User: The target is a PepSY domain-containing protein from Alicyclobacillus: MNSSVQVSREALRAAFLASREAYTKKLQKYAKCSPSEAKKVIESAHPNMKIDNLELRNIRTNLVYMATAENDDNRFLVVIDAGNAKVLLDRPLPTHHERVFAGG

The starting nanobody, numbered sequentially along the chain: QVQLQESGGGLVQAGGSLRLSCAVSGIDVSDADAYWYRQAPGKQRELVAIIPDFGGTIYADSAKGRFTISRDNTKNTVYLQMDNLKPEDTAVYYCNAYLYFLHYWGQGTQVTVSS

In silico complex, binder last:
């Protein structure tokens, strides 16, 4: 009953992810810092935290890496300049626990 | 403070058209991935269309060829143009913006397509 609808949702998300991956490959050529280098900068800023969701994005024409750094108690948004590896933004995000309680 | 407000829903006869608008404040929509979802009575919410921050558009099979997602960065607004509407398109339509690992939702707008 619902299987064809679920396949369509997964296909749409897969198409989106494939499209973002292709775009990111094009953007990667302009980054002077690698994803590994950005990850190391984030690890230095947030020792003993898990680095997740590393994405290369173009925000208002600024090429950046974005990621989360988190442990059991804290979650941070970290934004890294893809040209020189500087931390451009480092601020708290709601934790997964806080989002559940804030949901209405 | 980020807010999304949908408008443009209503009652339309099958074969007709509607344009939904999603006015965004608190973030620049050009930085975000924008989505349209819909939820029909008794059904799970389904993703209809995506316009990523880099442009391009991706559509569910049910929407391809009939619906067009777009945005106007000067008005900070996301649109869903819906053509050749069918009774099966009857649902509450929600816009969503994703930026900095957070999803922001509008309240929804009702679309009703009569036969």

Model: Every structure and every shift in binding described here comes from computation, not from measurement.

User: What does P52F do in the binder's CDR2?

Model: It comes out behind in the prediction. Proline rests against target F16, and phenylalanine keeps that contact while reaching S19. Elsewhere, binder F101 loses target L93, so the larger ring may disturb the overall fit.

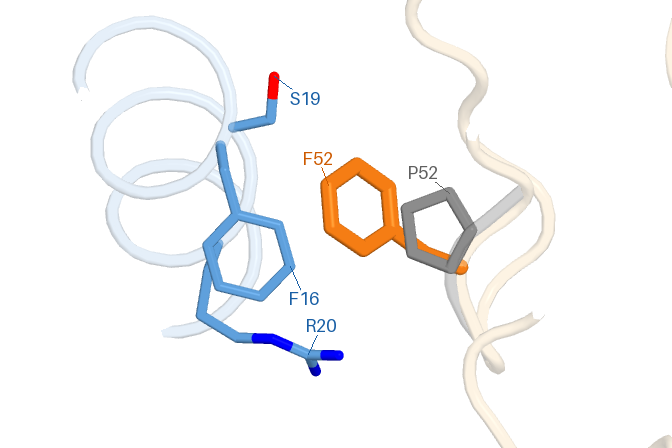
P52F near target F16, S19 and R20, with the old side chain gray, the new one orange and target residues blue. Here and below, any dashes link polar atoms that lie close in one sampled model; the text counts only contacts that most of the models share.

User: What about D53Y/F101P?

Model: This is a poorer predicted binder, with no reliable placement on the target. In the template, D53 in CDR2 forms salt bridges with target R20 and R57, while F101 in CDR3 nestles against target N53, M66, A67, T68, L77 and L93. Losing either the charge or the ring could be responsible.

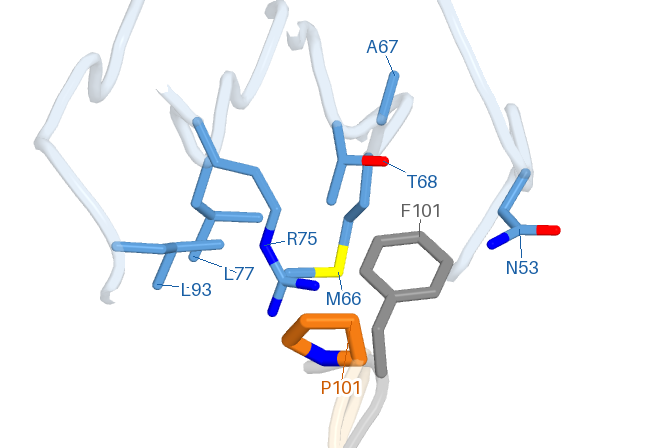
F101P beside target N53, M66, T68 and L77.

User: And P52E?

Model: P52E is predicted to boost binding and becomes the template. Glutamate trades proline's contact with target F16 for a salt bridge to R20, plausibly suiting this arginine-rich surface. The binder also shifts: its I50 and I58 leave target F16, while its S30 gains a hydrogen bond and its D31 a salt bridge to target R9.

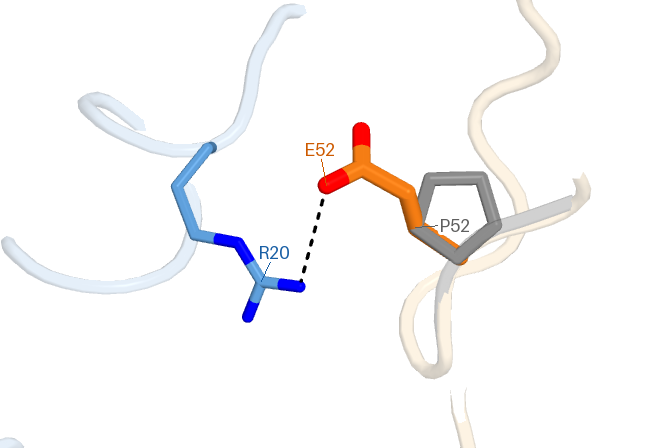
P52E and target R20, with the old binder laid onto the new pose.

User: How does Y100D fare in CDR3?

Model: It comes out far behind in the prediction, and its position on the target is uncertain. Tyrosine lies against target M66 and L77, greasy side chains that probably make poor company for a short, charged aspartate.

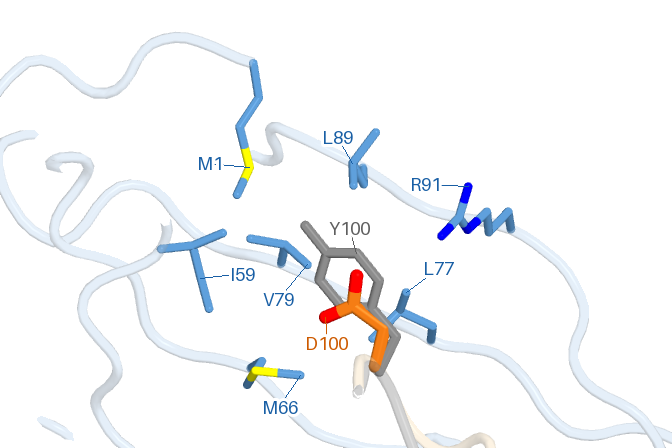
Y100D laid onto the earlier pose, near target M66, L77 and V79.

User: And F101Y next door?

Model: It is predicted to be strongly deleterious, leaving no dependable model of the complex. Only a hydroxyl is added, so the ring's site around target M66, A67, T68 and L77 may lack room or a partner for that polar group.

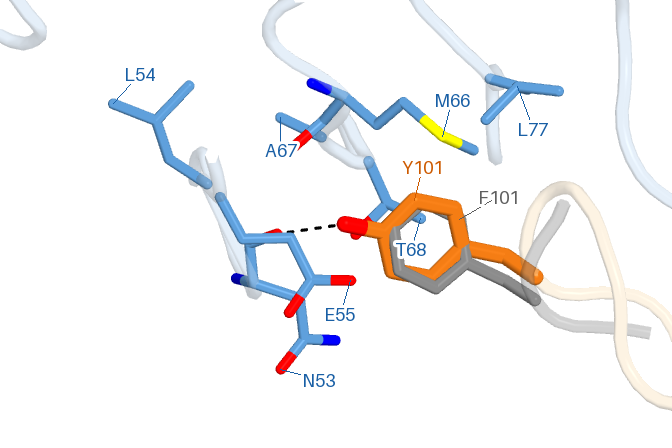
F101Y among target N53, M66, A67, T68 and L77.

User: What happens with L102P?

Model: This change is predicted to diminish binding sharply. Leucine touches target L93 and P94, whereas the proline design finds no convincing fit. Proline may both give up that hydrophobic contact and constrain the CDR3 backbone.

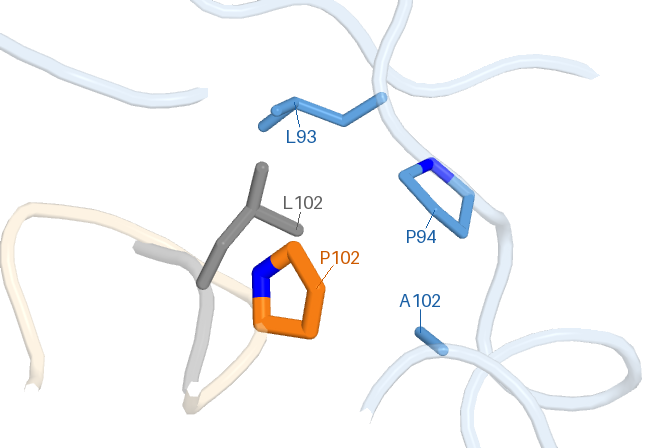
L102P laid onto the earlier pose, beside target L93 and P94.

User: And Y100P/L102E?

Model: The pair makes a much poorer predicted binder, whose placement is unresolved. It removes the ring that meets target M66 and L77 and puts a charge where leucine meets target L93 and P94. Both plausibly mismatch this nonpolar surface, though their effects cannot be separated.

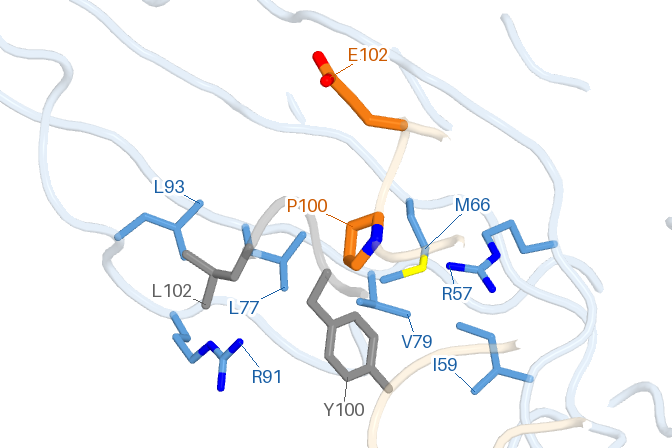
Y100P/L102E near target M66, L77 and L93.

User: What does D31Q/D33W do in CDR1?

Model: The design falls far behind in the prediction, with no trustworthy binding geometry. Binder D31 pairs with target R9, touches I59 and makes backbone-mediated hydrogen bonds with R57 and R60, while binder D33 pairs with target R20. Removing two negative charges may hurt, as may tryptophan's bulk.

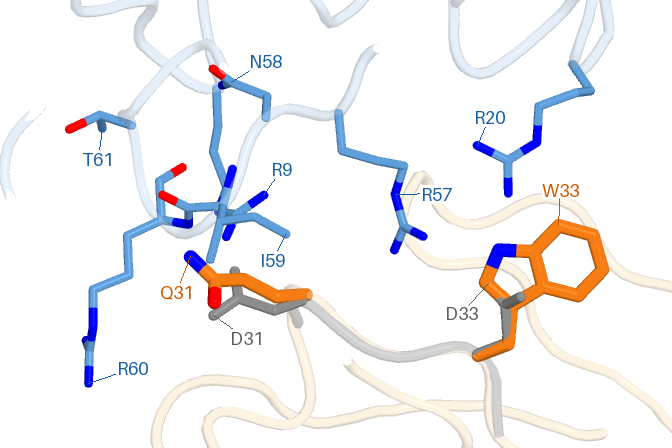
D31Q/D33W laid onto the earlier pose, near target R9, R20, R57 and R60.

User: How about F54S/L99N?

Model: Together they are predicted to be highly deleterious, and no clear docking emerges. F54 in CDR2 covers target F16, S19, R20 and Y23, while L99 in CDR3 only grazes target R57 and I59. Losing the ring looks the likelier cause, but neither change is isolated.

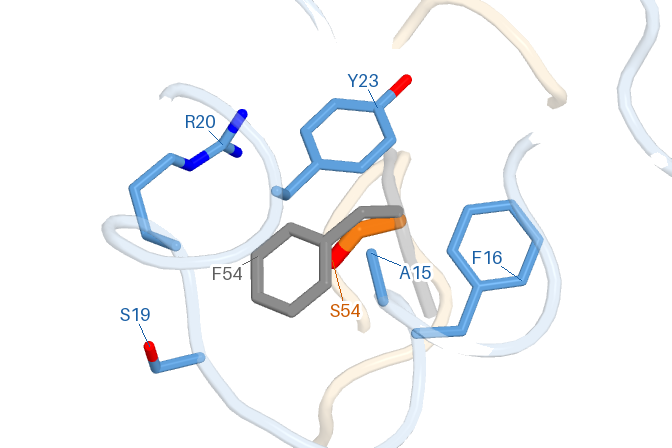
F54S laid onto the earlier pose, near target F16, S19, R20 and Y23.

User: And F101R?

Model: It is a far poorer predicted binder, without a credible pose. A flexible, charged arginine is probably a bad substitute for a flat, nonpolar ring against target M66, A67 and L77.

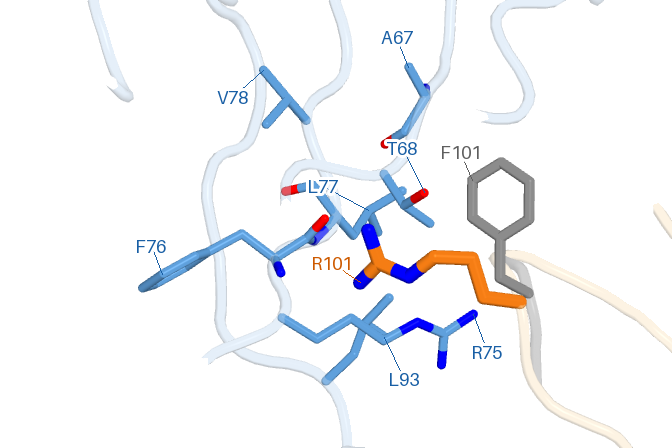
F101R laid onto the earlier pose, near target A67, T68, R75 and L77.

User: What about D28Y/S30Y in CDR1?

Model: This design comes out ahead in the prediction and is the new template, with E52 retained. Binder Y28 stays against target R60 without aspartate's salt bridge, and binder Y30 rests on target R9 in place of serine's hydrogen bond. Binder D31 also loses its salt bridge to R9. Aromatic rings can lie favorably along arginines, which may outweigh those losses, though neither tyrosine can be credited alone.

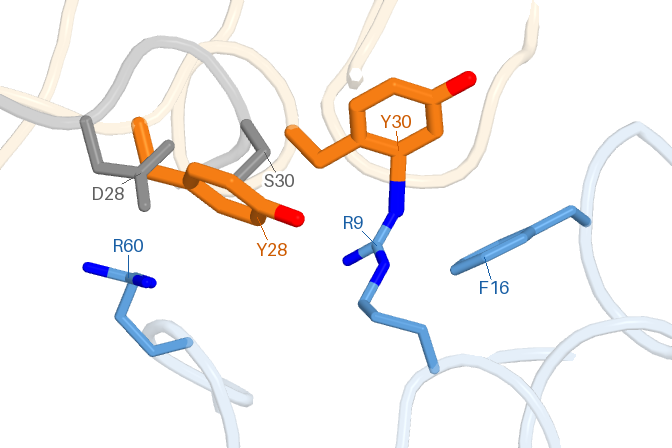
D28Y/S30Y with target R9, F16 and R60.

User: What does F101V do?

Model: Valine is predicted to diminish binding greatly. It still touches target N53 and T68 but misses M66, A67, L77 and L93, and binder D53 no longer rests against target R57. Being hydrophobic is apparently insufficient without the ring's reach.

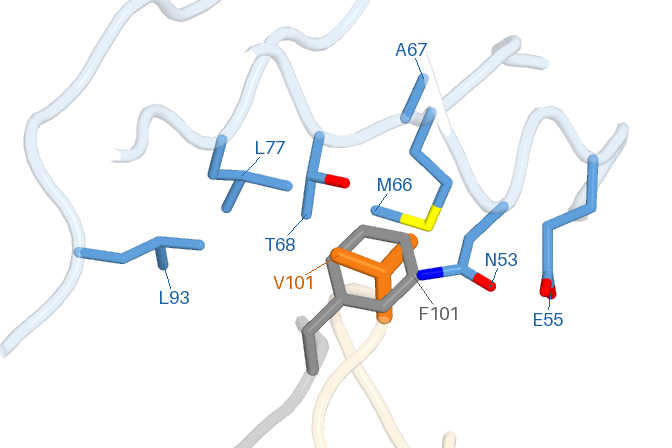
F101V among target N53, M66, T68 and L77.

User: And A34M/Y98R?

Model: The combination is predicted to be beneficial, so both changes join the template. Binder position 34 in CDR1 makes no lasting target contact before or after. In CDR3, Y98 has none either, but R98 forms a salt bridge with target E55, despite approaching the like-charged R57. Binder D33 gains a salt bridge to target R57 and binder F101 reaches E55, while binder D31 loses its backbone hydrogen bond to R57. The new charge pairs may explain the gain, although methionine could help indirectly.

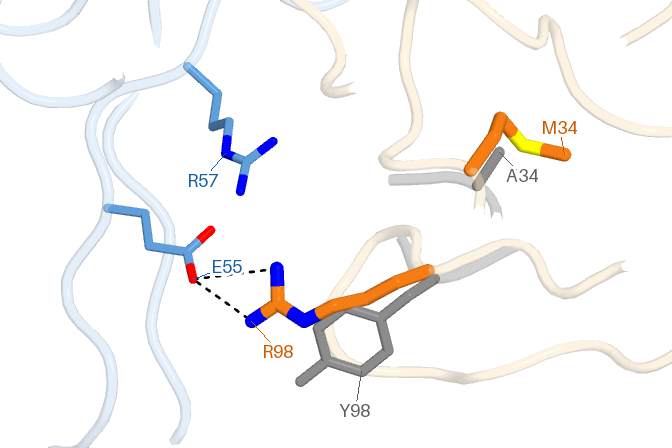
A34M/Y98R with target E55 and R57.

User: How does F54Y compare?

Model: It is predicted to be neutral, so the template keeps F54. Both rings lie against target S19, R20 and Y23. Tyrosine gives up L17 and adds a hydrogen bond to the backbone of target R20, apparently an even trade.

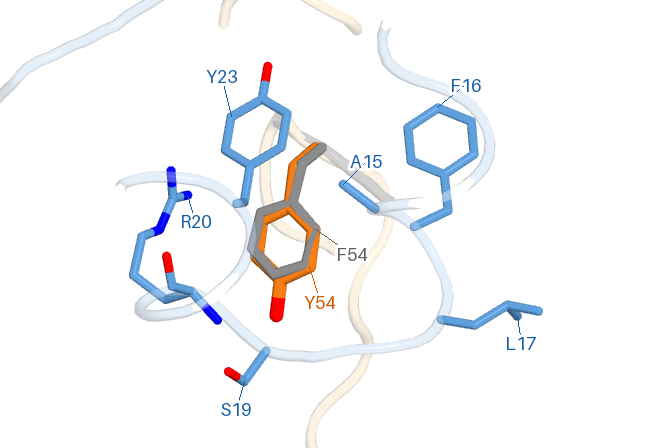
F54Y beside target L17, S19, R20 and Y23.

User: And D53H/F54H?

Model: This pair lands far behind in the prediction, and the binder shifts. H53 touches target E55 and R57 and hydrogen-bonds to E55, but the salt bridges to R20 and R57 are gone. H54 trades the ring's broad contact for a backbone hydrogen bond to target R20. Binder D31 regains its hydrogen bond to target R57, yet binder Y30 leaves R9, D31 stops resting on R60, and D33 loses its R57 salt bridge. The new hydrogen bonds seem inadequate compensation.

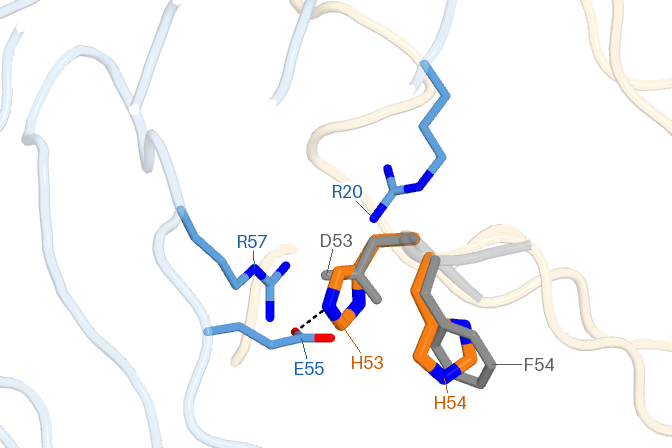
D53H/F54H near target R20, E55 and R57, with the old binder laid onto the new pose.

User: What about D53F/F101L?

Model: The result is a much poorer predicted binder that cannot be placed with confidence. Phenylalanine cannot reproduce aspartate's salt bridges to target R20 and R57, and leucine may underfill the site around target M66, T68 and L77. Either could account for it.

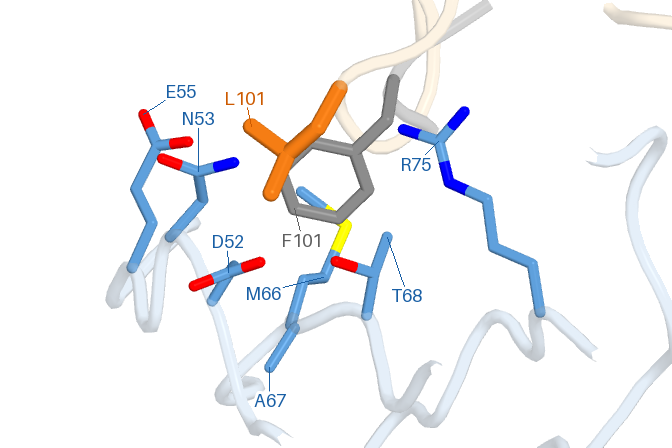
F101L near target N53, E55, M66 and T68.

User: And Y28D/R98N?

Model: These changes are predicted to diminish binding severely, with no settled pose. They remove the ring against target R60 and the salt bridge to target E55. Earlier templates dock with D28 and without R98, so these lost contacts alone do not explain so large a drop.

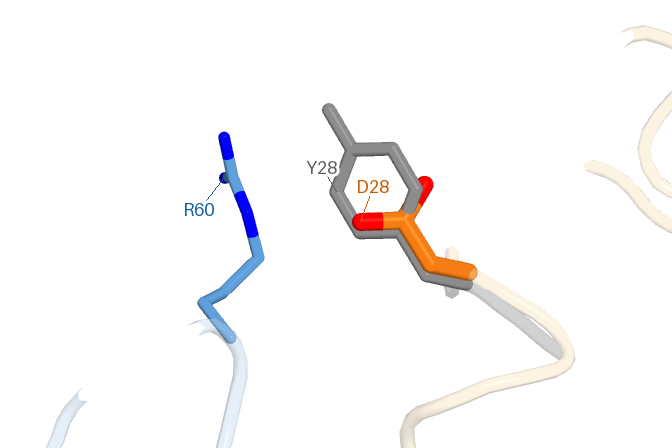
Y28D laid onto the earlier pose, beside target R60.

User: Which design is best overall?

Model: D28Y/S30Y/A34M/P52E/Y98R comes out far ahead of the starting nanobody in the prediction, with a confidently modelled interface.

Its sequence is: QVQLQESGGGLVQAGGSLRLSCAVSGIYVYDADMYWYRQAPGKQRELVAIIEDFGGTIYADSAKGRFTISRDNTKNTVYLQMDNLKPEDTAVYYCNARLYFLHYWGQGTQVTVSS

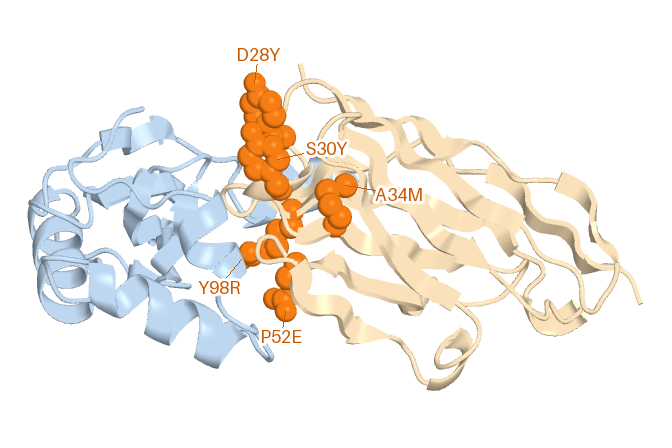
The whole final complex, with the target pale blue, the binder pale orange and side chains that differ from the start as orange spheres.

User: What does this target want from a binder?

Model: The predictions favor acidic side chains facing target R20 and R57: binder D33 and D53 pair with both, and E52 with R20. Binder D31 sits against target I59 and R60. They also favor tyrosines at binder positions 28 and 30, against target R60 and R9, and R98 opposite target E55, though these changes are supported only in pairs. Binder position 54 accepts phenylalanine or tyrosine against target S19, R20 and Y23.

In CDR3, the predictions favor Y100 and F101 over target M66 and L77, with L102 against target L93. Position 101 looks especially selective, since tyrosine, arginine and valine each fall far behind phenylalanine. The predictions argue against putting charge or proline into this hydrophobic stretch, shrinking its rings, or stripping the acids that face R20 and R57.